Client: The target is a DUF488 domain-containing protein from unclassified Candidatus Bathyarchaeota: MALSHGCWWGRAVKSVVAFGYAGFKGVNELIEMLSRFKVGVLVDVRRFPKSKNPEFTRESLEAELPKHGIQYVYMGESLGGYRRGGYRKYMETESYREGVRRLADLAGETASRGKRLALMCLEKKTRYCHRRFIIQTLSEMGIEVTEIEE

The starting design is a 93-residue minibinder: NKKSYEKIIKKYPEYRKDINEIIRLLEQKDYDDDSYWEELAQKLYNLYSKSEEALAAVASNMSDQSLLYIIVYLKEKGQHELARFLQKVFINN

Here is the predicted structure of the unmutated complex.
Amino acid sequence: MALSHGCWWGRAVKSVVAFGYAGFKGVNELIEMLSRFKVGVLVDVRRFPKSKNPEFTRESLEAELPKHGIQYVYMGESLGGYRRGGYRKYMETESYREGVRRLADLAGETASRGKRLALMCLEKKTRYCHRRFIIQTLSEMGIEVTEIEE
Amino acid sequence: NKKSYEKIIKKYPEYRKDINEIIRLLEQKDYDDDSYWEELAQKLYNLYSKSEEALAAVASNMSDQSLLYIIVYLKEKGQHELARFLQKVFINN
Repeated sequence: MALSHGCWWGRAVKSVVAFGYAGFKGVNELIEMLSRFKVGVLVDVRRFPKSKNPEFTRESLEAELPKHGIQYVYMGESLGGYRRGGYRKYMETESYREGVRRLADLAGETASRGKRLALMCLEKKTRYCHRRFIIQTLSEMGIEVTEIEE
Repeated sequence: NKKSYEKIIKKYPEYRKDINEIIRLLEQKDYDDDSYWEELAQKLYNLYSKSEEALAAVASNMSDQSLLYIIVYLKEKGQHELARFLQKVFINN
């Protein structure tokens, strides 16, 4: 199973899942989903990694996810939403380009271990989230992204 | 969400129009449009000036993203009183 999915002999196939945490009742439901999709790394792309539910605050995820074999990485500084002039204009910046390069490299490293990288923000629907632009950039780089909107 | 807002409107029927205008904006979710945040701030301030209680109820049902973004926007615009009020709703919720 792990060897036949997201991994090719001689070169790891980059495979990313993308989702928003809206609709999850708590971190246990999140972890169950991440495990089902064989996620080894969760990348948080929220500009402000805070939540009214303390289980989804950055500090909580940093403490909890490693207990379940999932690495947490914060990339909201370079990839977060809330950009003056809109995210599309922000995508033209070196900060965005470096952020996406780092994300792609991490996805490749994760895939080489037979695991997937998960890209997380808030909104359930991709069309309402800046992750739609990150997904577009990854696709242009040849990285397959599975969108979870349930 | 729609049921939550229906309950809020039933509790504050005198502010139904104000609340519905806020709900319309929250449903648009135009997070990459600078004018969206300006309009949302204006509608939140309008309700704030009429009923802090009604605004707290509405804000308690806003998504983390909408609430955090508007708090930062208000601070940038120098509307610190409203920003602090919404920050309290975020923390106590």

Where do they meet?

Consultant: Mostly on target loops, which present aromatic F48 and Y82, basic K50, K52 and R84, and the L122–E123 pair, with helical Y128 and R132 also involved. The binder uses mainly helix 5 and the loop before helix 3. All structures and binding changes here are computed, not measured. Each round mutates the baseline, the best binder so far, and is compared with it.

Client: Would you expect S63R to destabilise the complex?

Consultant: Yes, it is likely destabilised. The binder's loop serine only grazes target L122 and E123. Arginine forms a salt bridge with E123, but binder K29 and Y31 lose their bonds to it, so the newcomer may displace better partners.

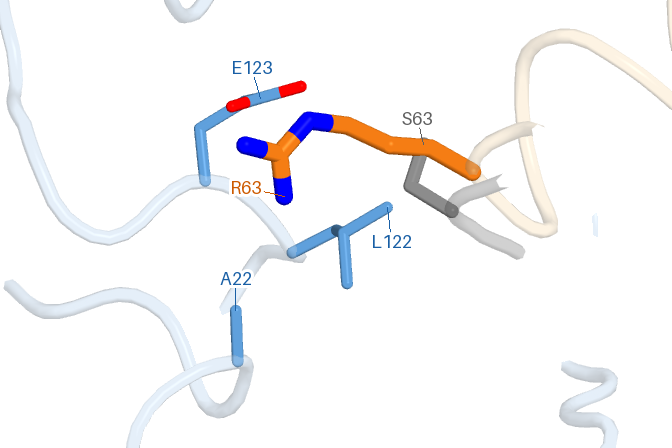
S63R near target L122 and E123, with the old side chain gray, the new one orange and target residues blue. In every panel, a dashed line is a polar contact in that particular model; the text goes by what most predictions agree on, which may be fewer bonds.

Client: Does D64L compromise recognition of the target?

Consultant: Yes, severely in the prediction. In helix 5, the aspartate hydrogen-bonds to target Y21, S51 and the K52 backbone. Leucine's side chain cannot, but the variant has no reliable pose, so the cause is uncertain.

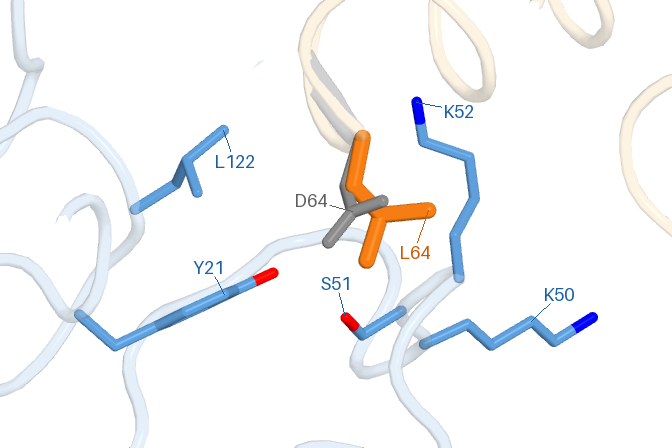
D64L laid onto the earlier pose, near target Y21, S51 and K52.

Client: Good or bad for binding: S63N?

Consultant: Predicted to be good, so it enters the baseline. Asparagine rests against target L122, which serine hardly reaches, and binder Y31 and W37 gain contact with target Y82, although other contacts go. A modest polar side chain may fill this spot without displacing E123's partners.

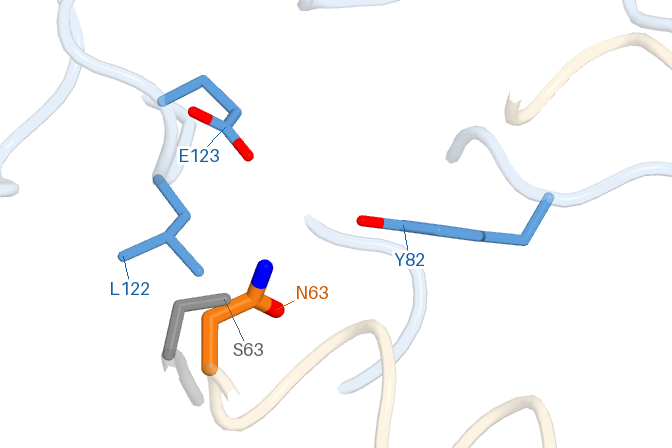
S63N with target Y82, L122 and E123.

Client: Would you expect M62Q with N93I to destabilise the complex?

Consultant: Yes, probably by a lot. Loop position 62 keeps its backbone hydrogen bond to target K52, and terminal position 93 still lies against that lysine. Further off, binder K29 and Y31 lose their bonds to target E123. That may be the cost, but neither mutation can be singled out.

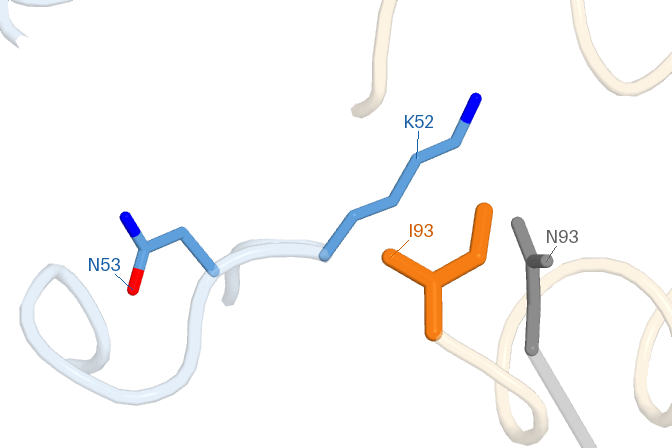
N93I beside target K52 and N53.

Client: Does V72Q compromise recognition?

Consultant: No, predicted recognition is about the same, and the baseline stays. Valine and glutamine both lean on target F48 from helix 5, so this contact seems to tolerate a polar side chain.

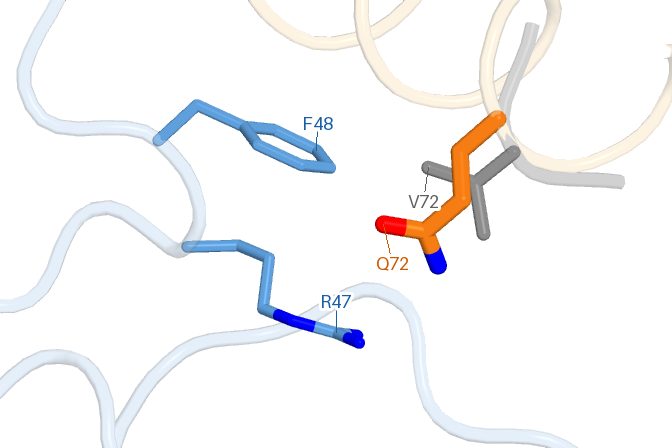
V72Q beside target R47 and F48.

Client: Good or bad for binding: M62W?

Consultant: Bad, by prediction. The backbone bond to target K52 survives, and the large ring adds no contact. Binder D34 leaves target R84 and binder Q65 switches backbone partners, but these shifts give no clear explanation.

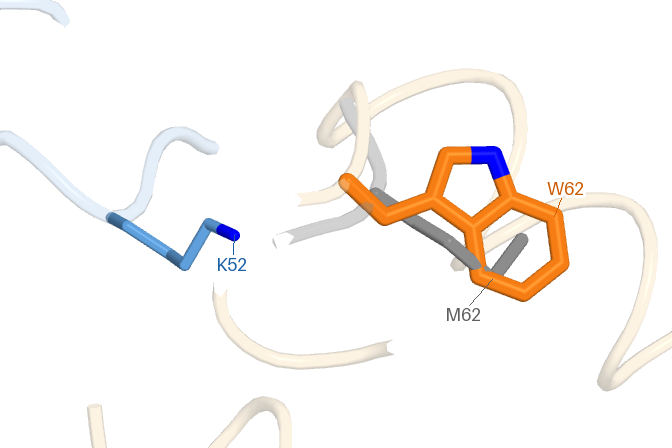
M62W beside target K52.

Client: Would you expect D64A to destabilise the complex?

Consultant: No, stability likely stays much the same. Alanine still touches target S51 but gives up the aspartate's hydrogen bonds and its salt bridge to target K52. Those bonds look dispensable in this baseline, which keeps D64.

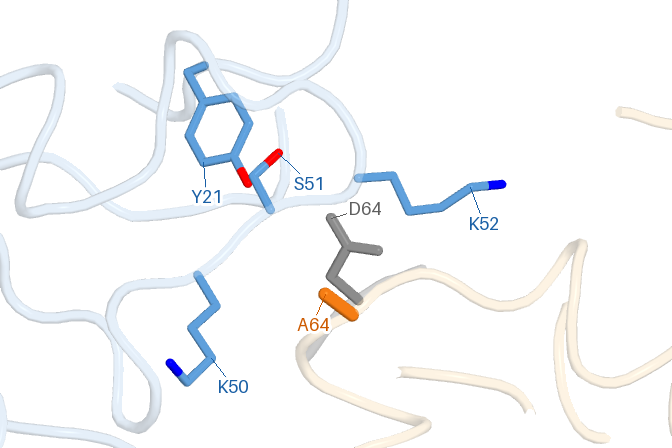
D64A near target K50, S51 and K52.

Client: Does Y31F with N63Q compromise recognition?

Consultant: Yes, the model has it falling sharply. Without its hydroxyl, loop residue 31 loses the hydrogen bond to target E123 and lies against target Y82, Y128 and C129. The longer glutamine only brushes target L122, and binder D32 loses its salt bridge to target R132. Either mutation could be responsible.

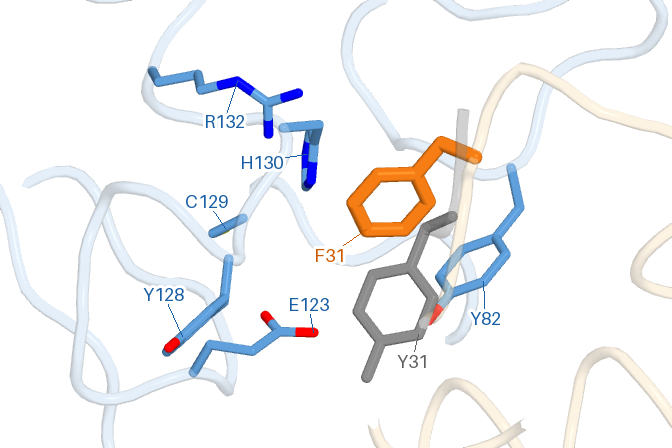
Y31F among target Y82, E123, Y128 and C129.

Client: Good or bad for binding: D64F?

Consultant: Neither, as modelled, so it is not kept. The ring lies along target K50, S51 and K52, trading polar bonds for packing. With alanine and phenylalanine both tolerated, neither bulk nor lost charge explains leucine's result, which comes from a different baseline.

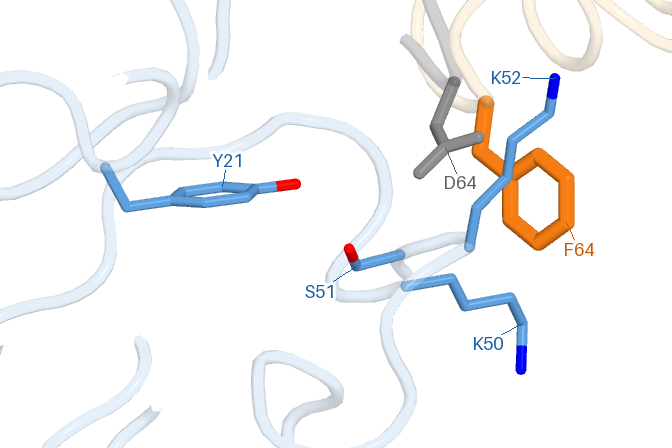
D64F near target K50, S51 and K52.

Client: Would you expect D32H to destabilise the complex?

Consultant: Yes, that is likely. The loop aspartate bridges to target R132 and hydrogen-bonds to the target Y87 backbone. Histidine, mostly neutral, does neither and scarcely reaches the target. Binder D30 takes over R132, but binder K29 and Y31 lose their bonds to target E123, suggesting a disturbed loop.

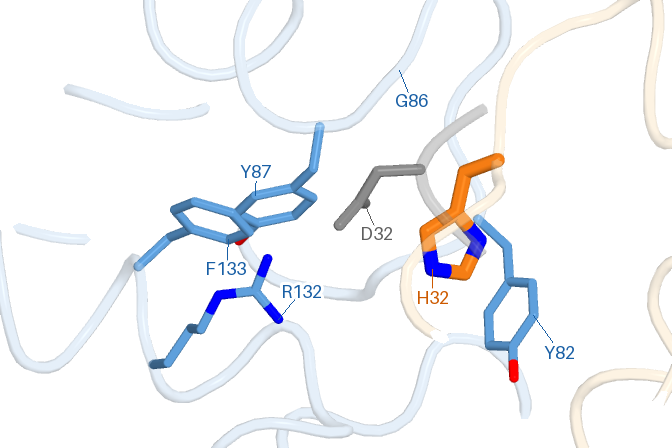
D32H near target G86, Y87 and R132.

Client: Does K77E compromise recognition?

Consultant: No, predicted recognition improves, and the baseline adopts it. This helix 5 lysine has no lasting target contact, whereas glutamate forms a salt bridge with target R84, as binder D34 now does too. Swapping a like charge for an opposite one near that arginine plausibly explains the gain.

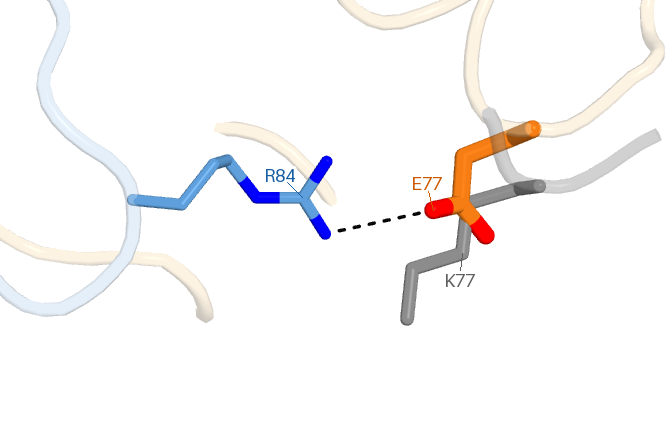
K77E beside target R84.

Client: Good or bad for binding: Q65T with V72Q?

Consultant: Good, according to the model, and both are carried forward. In helix 5, threonine largely gives up glutamine's contact with target L122, while position 72 stays against target F48 and Y82. V72Q alone is neutral on an earlier baseline, hinting at Q65T or the combination, but the contacts don't explain the gain.

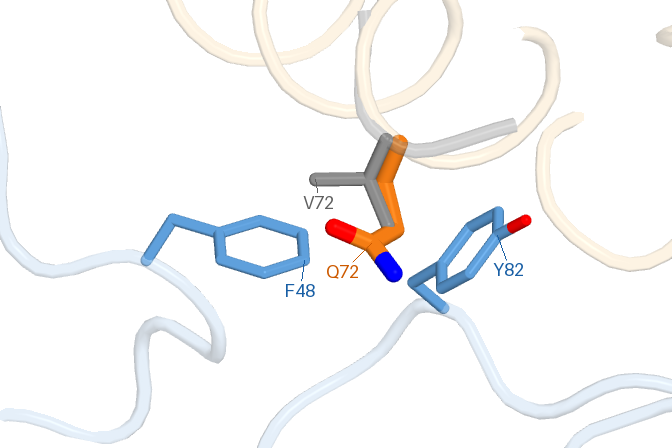
V72Q with target F48 and Y82.

Client: Would you expect S60D to destabilise the complex?

Consultant: No, stability is likely about unchanged, and so is the baseline. This helix 4 position binds target K52 through its backbone, which either residue can do. The added charge finds no salt bridge.

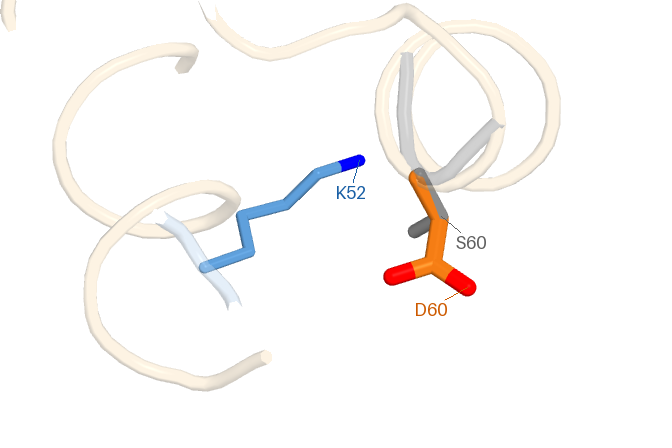
S60D beside target K52.

Client: Does D32E compromise recognition?

Consultant: No, it is predicted to be about level, so D32 stays. The longer acid loses the bridge to target R132 but settles against target G81, Y87 and H130 and hydrogen-bonds to the backbone of target Y82 and R83. Unlike histidine, it seems to find compensation.

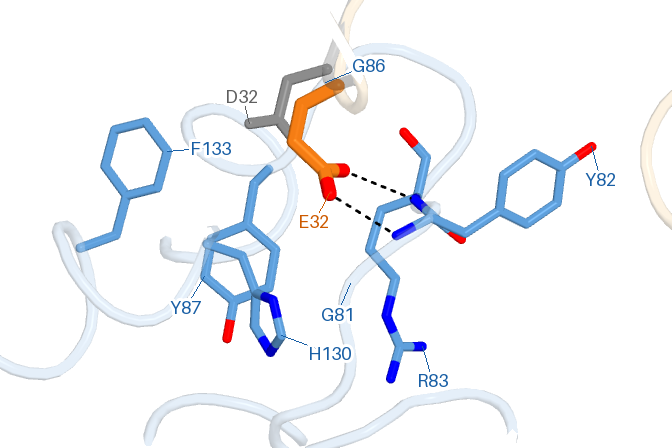
D32E among target G81, Y82, R83, Y87 and H130.

Client: Good or bad for binding: K29M?

Consultant: Predicted to be bad. Methionine preserves this loop residue's contact with target Y128 but has no charge to pair with target E123. Binder Y31 also loses E123, and binder D32 loses target R132, so the lysine may hold the whole loop in place.

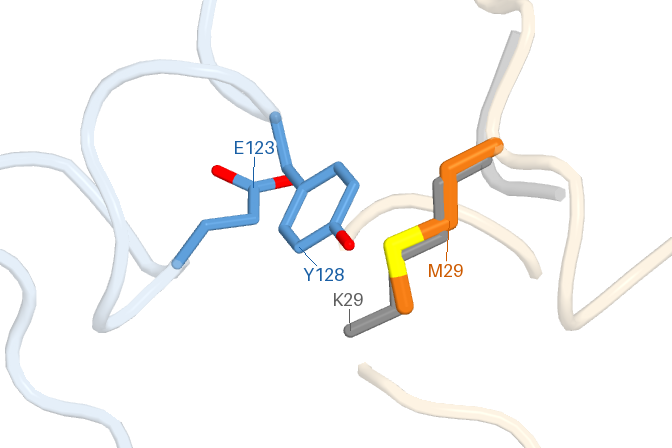
K29M with target E123 and Y128.

Client: Would you expect Y69L to destabilise the complex?

Consultant: Yes, and likely severely. From helix 5, the tyrosine nestles against target F48, G81 and Y82 and hydrogen-bonds to the Y82 backbone. No dependable pose emerges with leucine, which probably lacks the reach, flat ring and hydroxyl this spot needs.

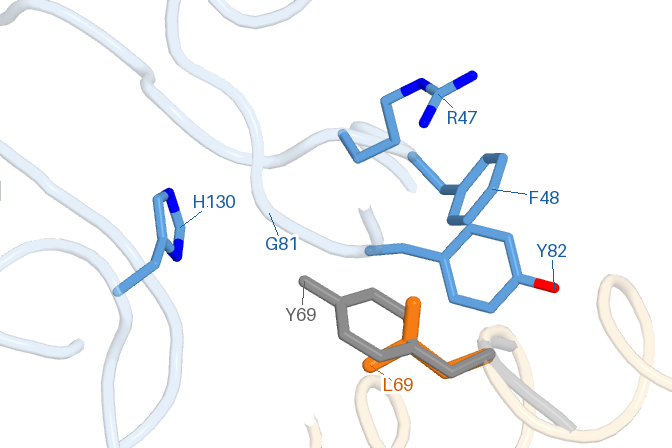
Y69L laid onto the earlier pose, near target F48, G81 and Y82.

Client: Does E76R compromise recognition?

Consultant: Yes, drastically in the model, which cannot place the binder with confidence. This helix 5 glutamate hydrogen-bonds to target Y82 and bridges to target R84. Arginine would bring positive charge up against R84, presumably turning attraction into repulsion.

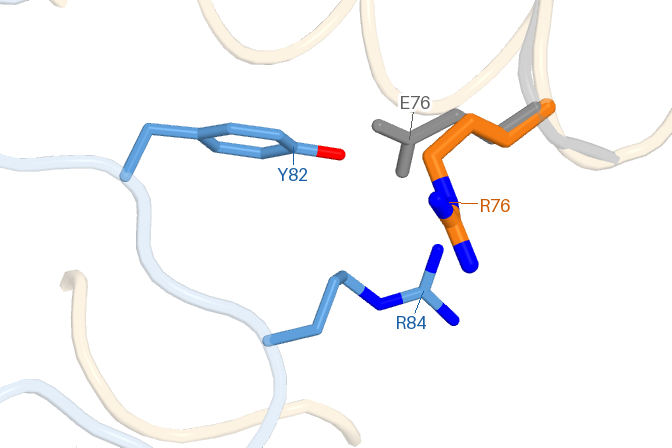
E76R laid onto the earlier pose, near target Y82 and R84.

Client: Good or bad for binding: D34K?

Consultant: Very bad, by prediction. The helix 3 aspartate bridges to target R84 and hydrogen-bonds to the target G85 backbone. Lysine makes no lasting contact, and the binder takes a different pose, again consistent with repulsion by R84.

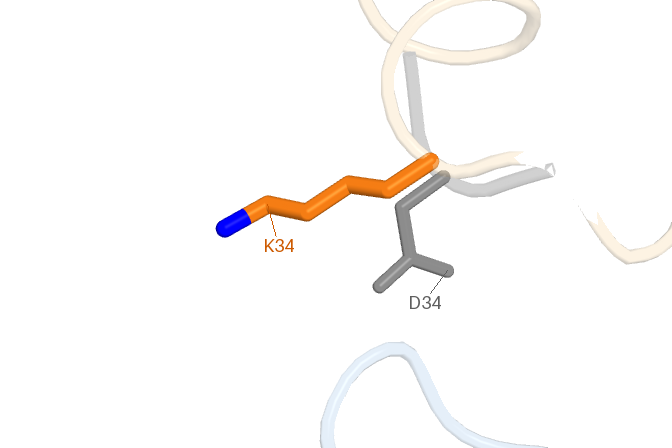
D34K with the old binder laid onto the new pose, and no target residue close enough to draw.

Client: Which design is best overall?

Consultant: The one carrying S63N, Q65T, V72Q and K77E, which is predicted to bind far better than the start, with a confidently modelled interface: NKKSYEKIIKKYPEYRKDINEIIRLLEQKDYDDDSYWEELAQKLYNLYSKSEEALAAVASNMNDTSLLYIIQYLKEEGQHELARFLQKVFINN

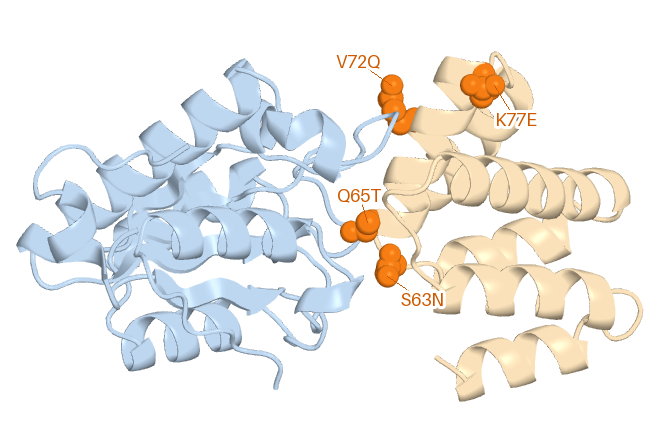
The final complex, with the target pale blue, the binder pale orange and side chains that differ from the start as orange spheres.

Client: So what does this target want from a binder?

Consultant: The predictions favor acids at binder positions 34, 76 and 77 around target R84, and tyrosine at 69 against target F48 and Y82. They favor lysine at 29, probably with tyrosine at 31, to hold target E123, either acid at 32, and asparagine at 63 beside target L122. Threonine at 65 and glutamine at 72 help as a pair. Positions 60 and 62 bind target K52 through their backbones, and 64 accepts aspartate, alanine or phenylalanine.

They argue against positive charge near target R84, a rival arginine at 63, methionine at 29, histidine at 32, tryptophan at 62, and leucine at 64 or 69.